Reading the interface of a glycosyltransferase minibinder

The target, a glycosyltransferase from Paracoccaceae: MRIGYLGNYRTEKGSESIPDILDALGHKVSALPGNTQVEIVVQWPARIQSKPRKLIYVIKIMAIAARHFPRGRLRIKWYRGGIPTDEFLTLLKSLDLVLVPYDPGAYRYRGSGIIIDAVLARRPLVVNEGIGMKRHTQFGNAGAAEDSEEFAEEIIRMVATRHELGDNLEAARQDLLRQLDRTRALLASLA

The starting binder: MSEFIKAILGDPDSIADGLAHYDELQKALKKMSKKERKQVEKNFKKLEKKVKKTDKKFGKKSR

Modelled complex:
Amino acid sequence: MRIGYLGNYRTEKGSESIPDILDALGHKVSALPGNTQVEIVVQWPARIQSKPRKLIYVIKIMAIAARHFPRGRLRIKWYRGGIPTDEFLTLLKSLDLVLVPYDPGAYRYRGSGIIIDAVLARRPLVVNEGIGMKRHTQFGNAGAAEDSEEFAEEIIRMVATRHELGDNLEAARQDLLRQLDRTRALLASLA
Amino acid sequence: MSEFIKAILGDPDSIADGLAHYDELQKALKKMSKKERKQVEKNFKKLEKKVKKTDKKFGKKSR
């Protein structure tokens, strides 16, 4: 399974929670039947030396991957920031799930380009409970979670059922497009 | 409400959150100055352009 935590390191985007989520995921995948392998696609932090927390973040992620290495269950794929939009969208299309563990306090009223892109690409999501973009994640296209154990559970559930989500993913996409048209009409009416 | 207004003025992606809160967006737009409405419209146009480009890449069913 291929899971993406896309975008640059930012505390409000839940970057400090990622190591714990990945560790919980590694444990739960190890308990699954067969030889399930997980690849985590994650952006290398821009200007990594600008804050010690960025280096600690990378070290923790690599340490978690190493902890689960003997079972071959958890692999990290880093990508550089600043890649062209077309390359980013191709990367997004390659994912089985998009992980968006944003801080609900910071994202109560803030939008997310990653959620918009995932909805348009028909990619399943796991989001933090209580984020503001709930309308775009309520069609059965997303799981919601609060702690690292719940995130790991929802990731596994959403990936396992992803081939059954076609109508749900399309419904979310169509609703987004409809709300865009509705907003365009609203703005035109006030011109 | 004021945090909502600050978001939609400052960030094109936050207009998408305004789509989820249509009644609040409508109320906020009515209270804004002409200059502020113009900024929201600019952010919406940026969002539209991004959505159109992304949707064109993925709009056709690939499964």

The helical, 63-residue binder lies across a site with greasy patches around target Leu120, Leu180 and Leu187, a loop bearing Tyr109, and charged residues such as Asp117 and Arg184. Residue numbers above 63 always belong to the target, and all others named here to the binder. Every structure and binding effect below, however plausible, is a computed prediction rather than a measurement. Each mutant is built on and compared with the working design, meaning the best so far.

Q: Should I expect E48W with G59W to boost binding?

A: No, expect no real change, and neither swap is kept. Trp48 gives up glutamate's salt bridge to target Arg184 and lies against Leu180, Asp181 and Arg184. Trp59 replaces glycine's backbone hydrogen bond to Arg122 with one to Leu120 and spreads over Lys93, Ala121, Arg122 and Arg173. The added surface may merely offset what is lost.

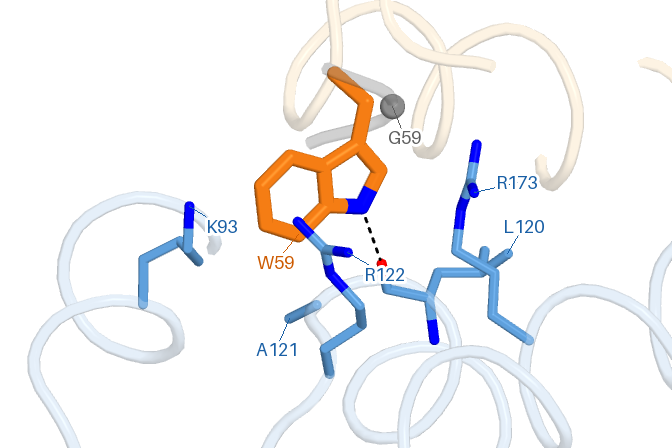
G59W beside target Lys93, Arg122 and Arg173, with the old side chain gray, the new one orange and target residues blue. Throughout, dashed lines are the polar contacts of just the one model drawn; the description keeps to bonds found in a majority of the models.

Q: With A20Y and Y22Q, would the binder hold the target more firmly?

A: No, about as firmly in the prediction, so both are dropped. Ala20 touches target Arg135, while tyrosine also reaches His136 and Gln179 and hydrogen-bonds to Asp175. Gln22 trades the ring's contacts with Arg182 and Leu186 for a hydrogen bond to Thr183. The two effects may cancel.

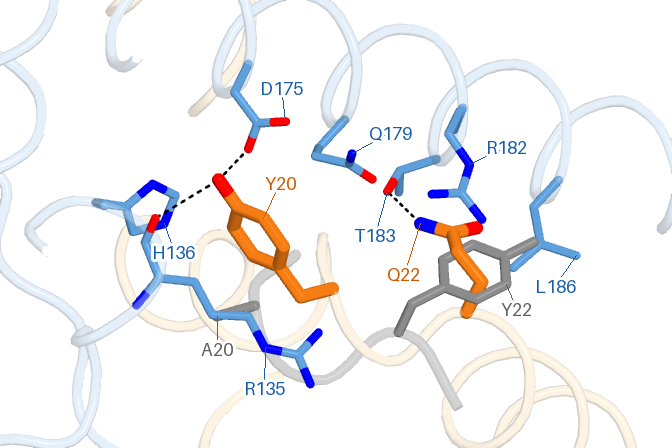
A20Y and Y22Q near target Arg135, Asp175, Thr183 and Leu186.

Q: Is the mutant with S14A and A20V a gain or a loss?

A: Seemingly neither; the model calls it a wash, and the working design stands. Ala14 lacks serine's hydrogen bond to the backbone of target Gly111, though binder Asp17 picks up backbone bonds there and at Arg110, perhaps compensating. Val20 adds His136 to the existing Arg135 contact.

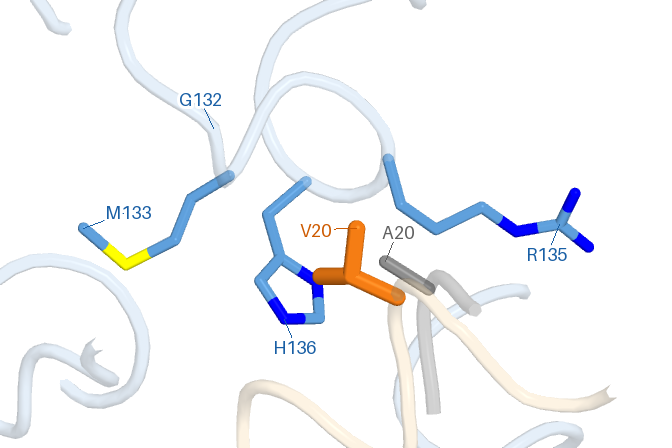
A20V next to target Arg135 and His136.

Q: Should I expect L19V, Y22F and R63L to improve binding?

A: Yes, a boost is predicted, and all three enter the working design. Val19 keeps leucine's contacts with target Gln179, Leu180 and Thr183. Phe22, shorn of the hydroxyl, adds Thr183 to Arg182 and Leu186. Leu63 hardly meets the target, but it removes a positive charge near Arg123. A greasier ring and less repulsion could both help, though no swap can be credited alone.

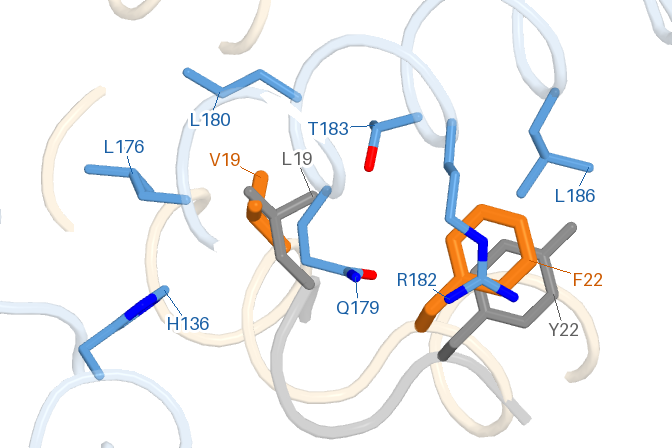
L19V and Y22F against target Gln179, Leu180, Thr183 and Leu186.

Q: Would L25Y, S62A and L63I give a firmer grip?

A: No, the modelled grip is looser, and the swaps are discarded. Position 25 moves from target Leu186 to Thr183 on becoming tyrosine, and Ala62 loses serine's hydrogen bond to Arg122. Ile63 nestles against Arg122, Arg123, Pro124 and Leu169, which suggests that extra contact at the binder's tail is no guarantee of improvement.

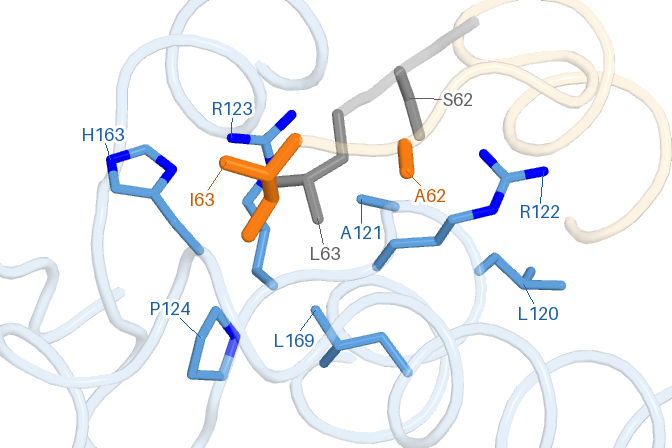
L63I and S62A near target Arg122, Arg123, Pro124 and Leu169.

Q: Would you call D17V with K50R a gain or a loss?

A: A large predicted gain, and both swaps are carried forward. Val17 touches target Tyr109 and Arg110 just as aspartate does, but presumably avoids the cost of stripping water from a charge. Arg50, in the binder's last helix, retains lysine's salt bridge to Asp117, and its broader tip also meets Gly113 and hydrogen-bonds to that backbone. Binder Ala16 settles against Met133 too. The swaps share the credit.

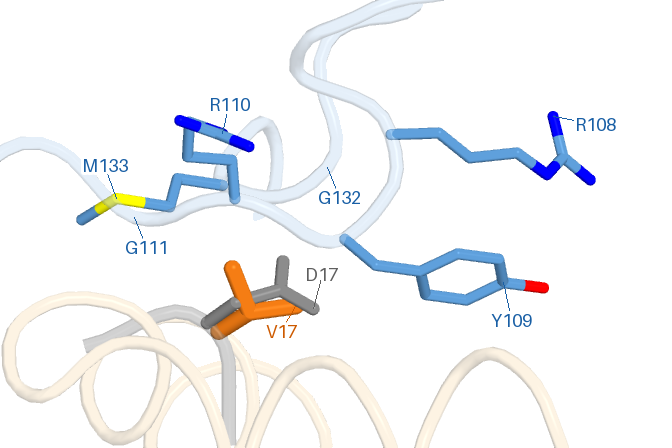
D17V beside target Tyr109 and Arg110.

Q: Should I expect a boost from A20P and F22E?

A: No, expect a decline, so the working design stays. Position 20 shifts from target His136 to Arg135, and proline, lacking an amide hydrogen, may strain the binder's second helix. Neighboring Ala16 and Val17 lose Met133 and Arg110, respectively. Glu22 keeps only Arg182 of the ring's partners, and its charge seems ill suited to the surface around Leu186.

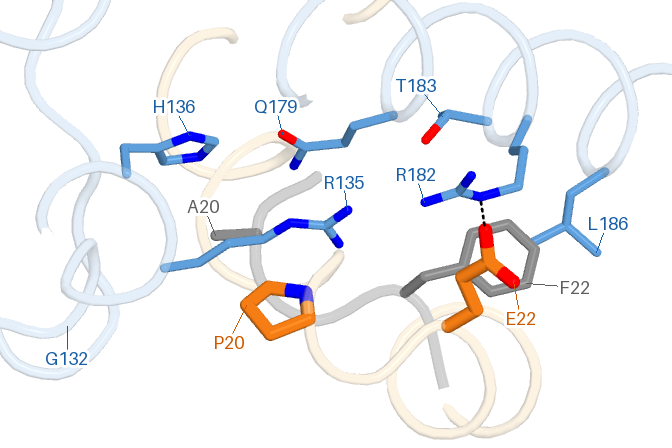
F22E and A20P near target Arg135, His136, Arg182 and Leu186.

Q: With E3D, A20P and R50K, would the binder hold on more tightly?

A: No, far less tightly by prediction, and none is kept. Asp3 still touches target Tyr109. Pro20 again moves from His136 to Arg135, and binder Ala16 again leaves Met133. Lys50 only grazes Gly113 and Asp117, forfeiting arginine's hydrogen bond and salt bridge. That loss plausibly compounds the trouble with proline.

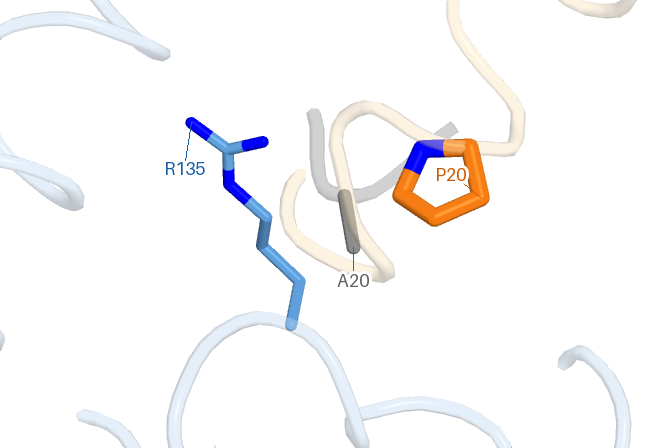
A20P beside target Arg135, with the old binder laid onto the new pose.

Q: Is the mutant with S14N and E41K a gain or a loss, in your view?

A: Seemingly a gain in the model, and it becomes the working design. Ser14 hydrogen-bonds to the backbone of target Tyr109, whereas asparagine bonds to that of Gly111 and leans on Arg110. Glu41 scarcely reaches Leu187, but lysine lies along it and hydrogen-bonds to its backbone. Both swaps supply donors suited to exposed backbone oxygens, and either could matter.

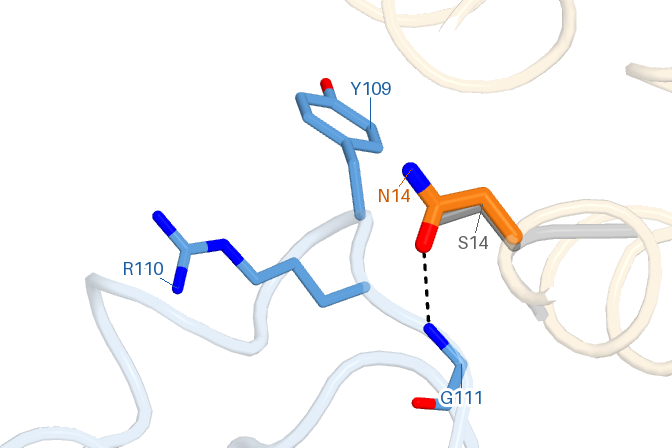
S14N at target Tyr109, Arg110 and Gly111.

Q: Should I expect N14E and V51Y to strengthen binding?

A: No, expect a steep decline; both are rejected. Glu14 keeps asparagine's contacts and adds a salt bridge to target Arg110. Tyr51 keeps valine's partners, Leu120 and Leu180, and hydrogen-bonds to Arg184. Yet binder Leu47 comes off Leu180 and Lys57 loses its packing against Thr90, hinting that the big ring crowds the helix despite the new bonds.

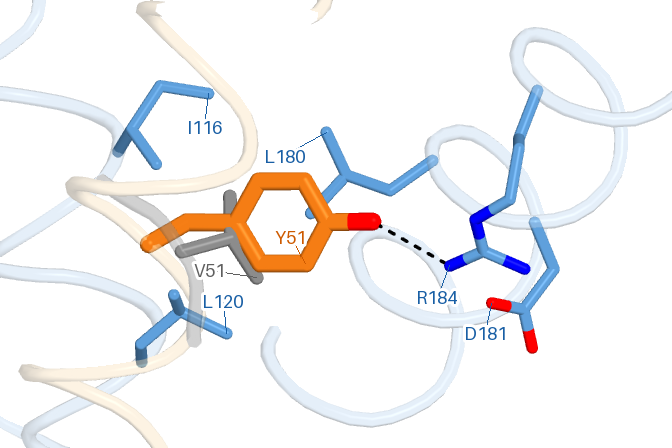
V51Y among target Leu120, Leu180 and Arg184.

Q: Would E48D and K57R tighten the binder's hold?

A: No, the computed hold is about the same, and neither is adopted. The shorter Asp48 preserves the salt bridge to target Arg184. Arg57 stays on Leu89 and Thr90, exchanging lysine's salt bridge with Asp86 for a hydrogen bond to its backbone. Both positions appear to tolerate like-charged replacements.

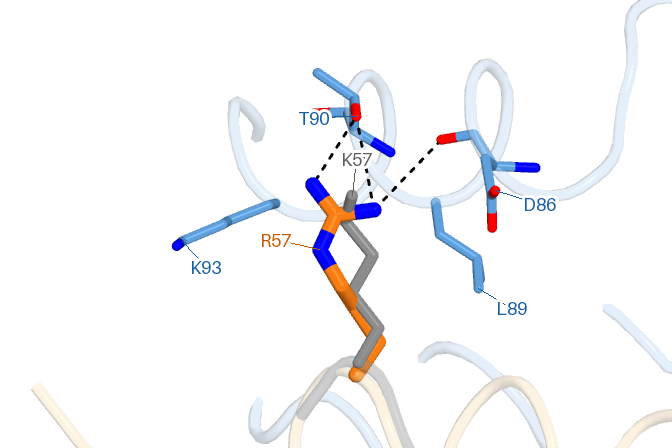
K57R near target Asp86, Leu89 and Thr90.

Q: Do H21Y and Q26F amount to a gain or a loss?

A: A heavy predicted loss, leaving the working design as it is. Tyr21, in a binder loop, keeps histidine's hydrogen bond to the backbone of target Gly132 and presses against that residue. Phe26 touches Leu186, as glutamine does. No contact disappears, so the contacts do not explain this result.

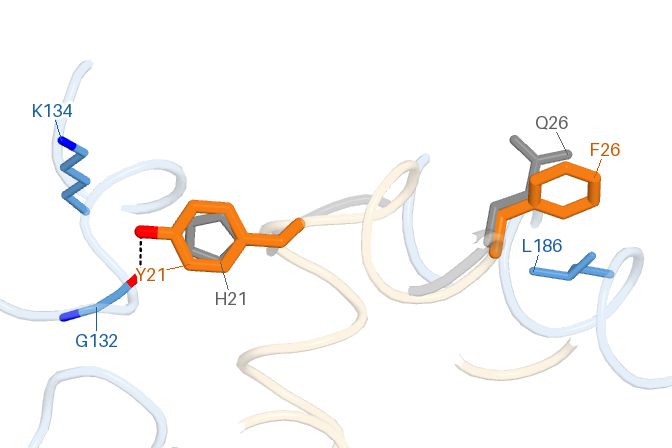
H21Y and Q26F beside target Gly132 and Leu186.

Q: Should I expect K41A with K61H to boost binding?

A: No, expect little change, and lysine stays at both positions. Ala41 gives up the hydrogen bond and most of the contact with target Leu187, while His61 removes a positive charge close to Lys93. Either these effects balance or both are minor, in which case Asn14 may account for more of the earlier gain.

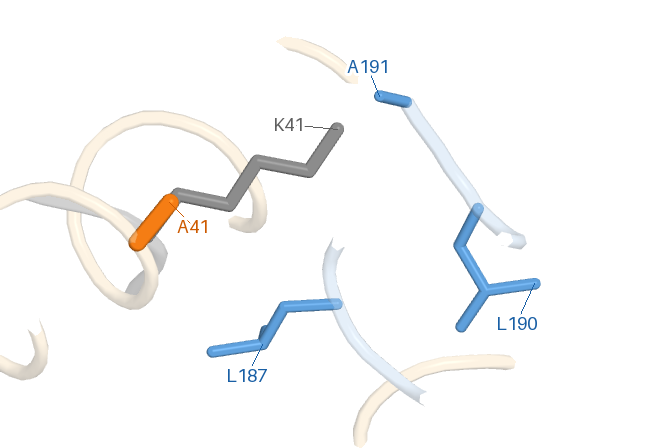
K41A facing target Leu187, Leu190 and Ala191.

Q: With E3F, A20F and F44Y, would the binder grip more firmly?

A: No, much less firmly in the model, so all three are dropped. Phe3 loses glutamate's contact with target Tyr109. Phe20 extends beyond His136 to Met133, Lys134 and Arg135, while binder Phe22 slips off Thr183. Tyr44 keeps phenylalanine's partners and hydrogen-bonds to the Leu180 backbone, but its hydroxyl may be costly in so greasy a spot. Bulk at position 20 is a doubtful culprit, since tyrosine is tolerated there in an earlier mutant.

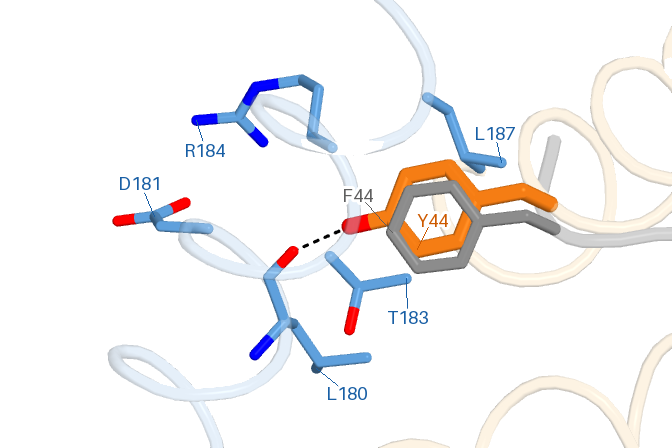
F44Y against target Leu180, Thr183, Arg184 and Leu187.

Q: Is the mutant with A7S, D55M and K60V a gain or a loss?

A: Seemingly neither, by prediction, and it is set aside. Ser7 adds a hydrogen bond to the backbone of target Tyr109, which alanine simply touches. Met55 trades aspartate's salt bridge with Arg173 for contact with Leu120 and Leu177, and Val60 reaches Arg173 where lysine has no steady partner. Binder Phe58 loses its backbone bond to Arg122, so gains and losses may even out.

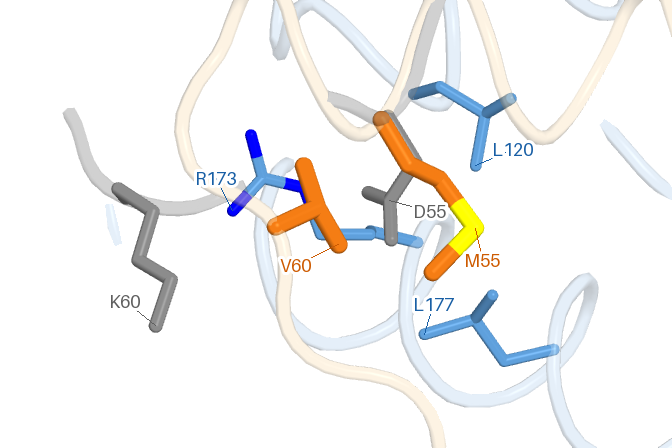
D55M and K60V near target Leu120, Arg173 and Leu177.

Q: Should I expect V51Y with F58S to improve binding?

A: No, expect a decline, and neither is retained. Tyr51 again adds a bond to target Arg184 while binder Leu47 leaves Leu180. Ser58 keeps the backbone hydrogen bond to Arg122 but vacates the ring's seat among Leu89, Leu92, Lys93 and Ala121. Crowding at one position and a gap at the other could both contribute.

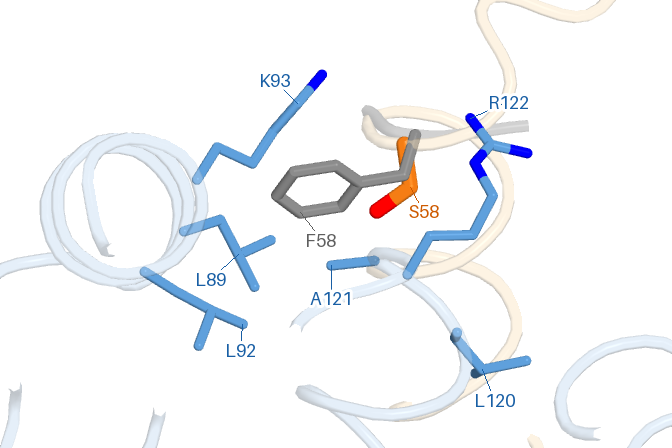
F58S near target Leu89, Leu92, Lys93 and Ala121.

The best design overall carries S14N, D17V, L19V, Y22F, E41K, K50R and R63L. It is predicted to bind far better than the start, with a confidently modelled interface.

Its sequence: MSEFIKAILGDPDNIAVGVAHFDELQKALKKMSKKERKQVKKNFKKLEKRVKKTDKKFGKKSL

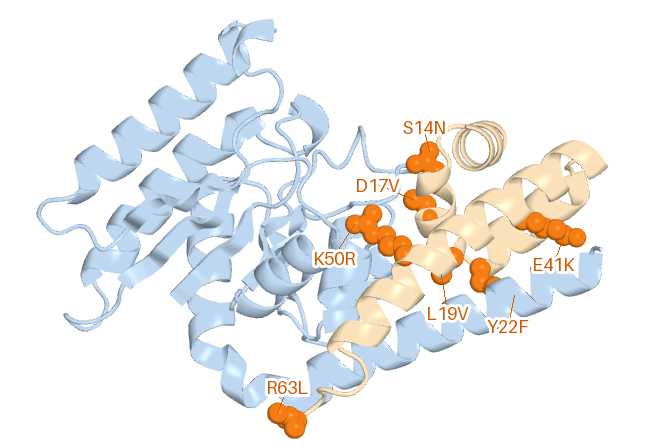
The whole final complex, with the target pale blue, the binder pale orange and the side chains that differ from the start as orange spheres.

The predictions favor a binder that covers the target's leucines with well-fitted nonpolar side chains: Val19 and Val51 at Leu180, Phe22 and Leu29 at Leu186, Phe44 between Leu180 and Leu187, and Phe58 at Leu89 and Leu92. At the target's Tyr109 loop they favor nonpolar Val17 and a neutral hydrogen-bonding group such as Asn14. Arg50 suits target Asp117 and Gly113, while charged residues at binder positions 48, 55 and 57 pair with the rim but seem more replaceable.

The predictions most consistently disfavor mutants with proline at binder position 20 or tyrosine at 51. They also counsel caution with a charge at 22, a hydroxyl on the ring at 44, a small residue at 58, a return to lysine at 50, and larger aromatics at 21 and 26 together. Because every swap comes with others, these preferences remain inferences, and extra contacts alone do not ensure better predicted binding.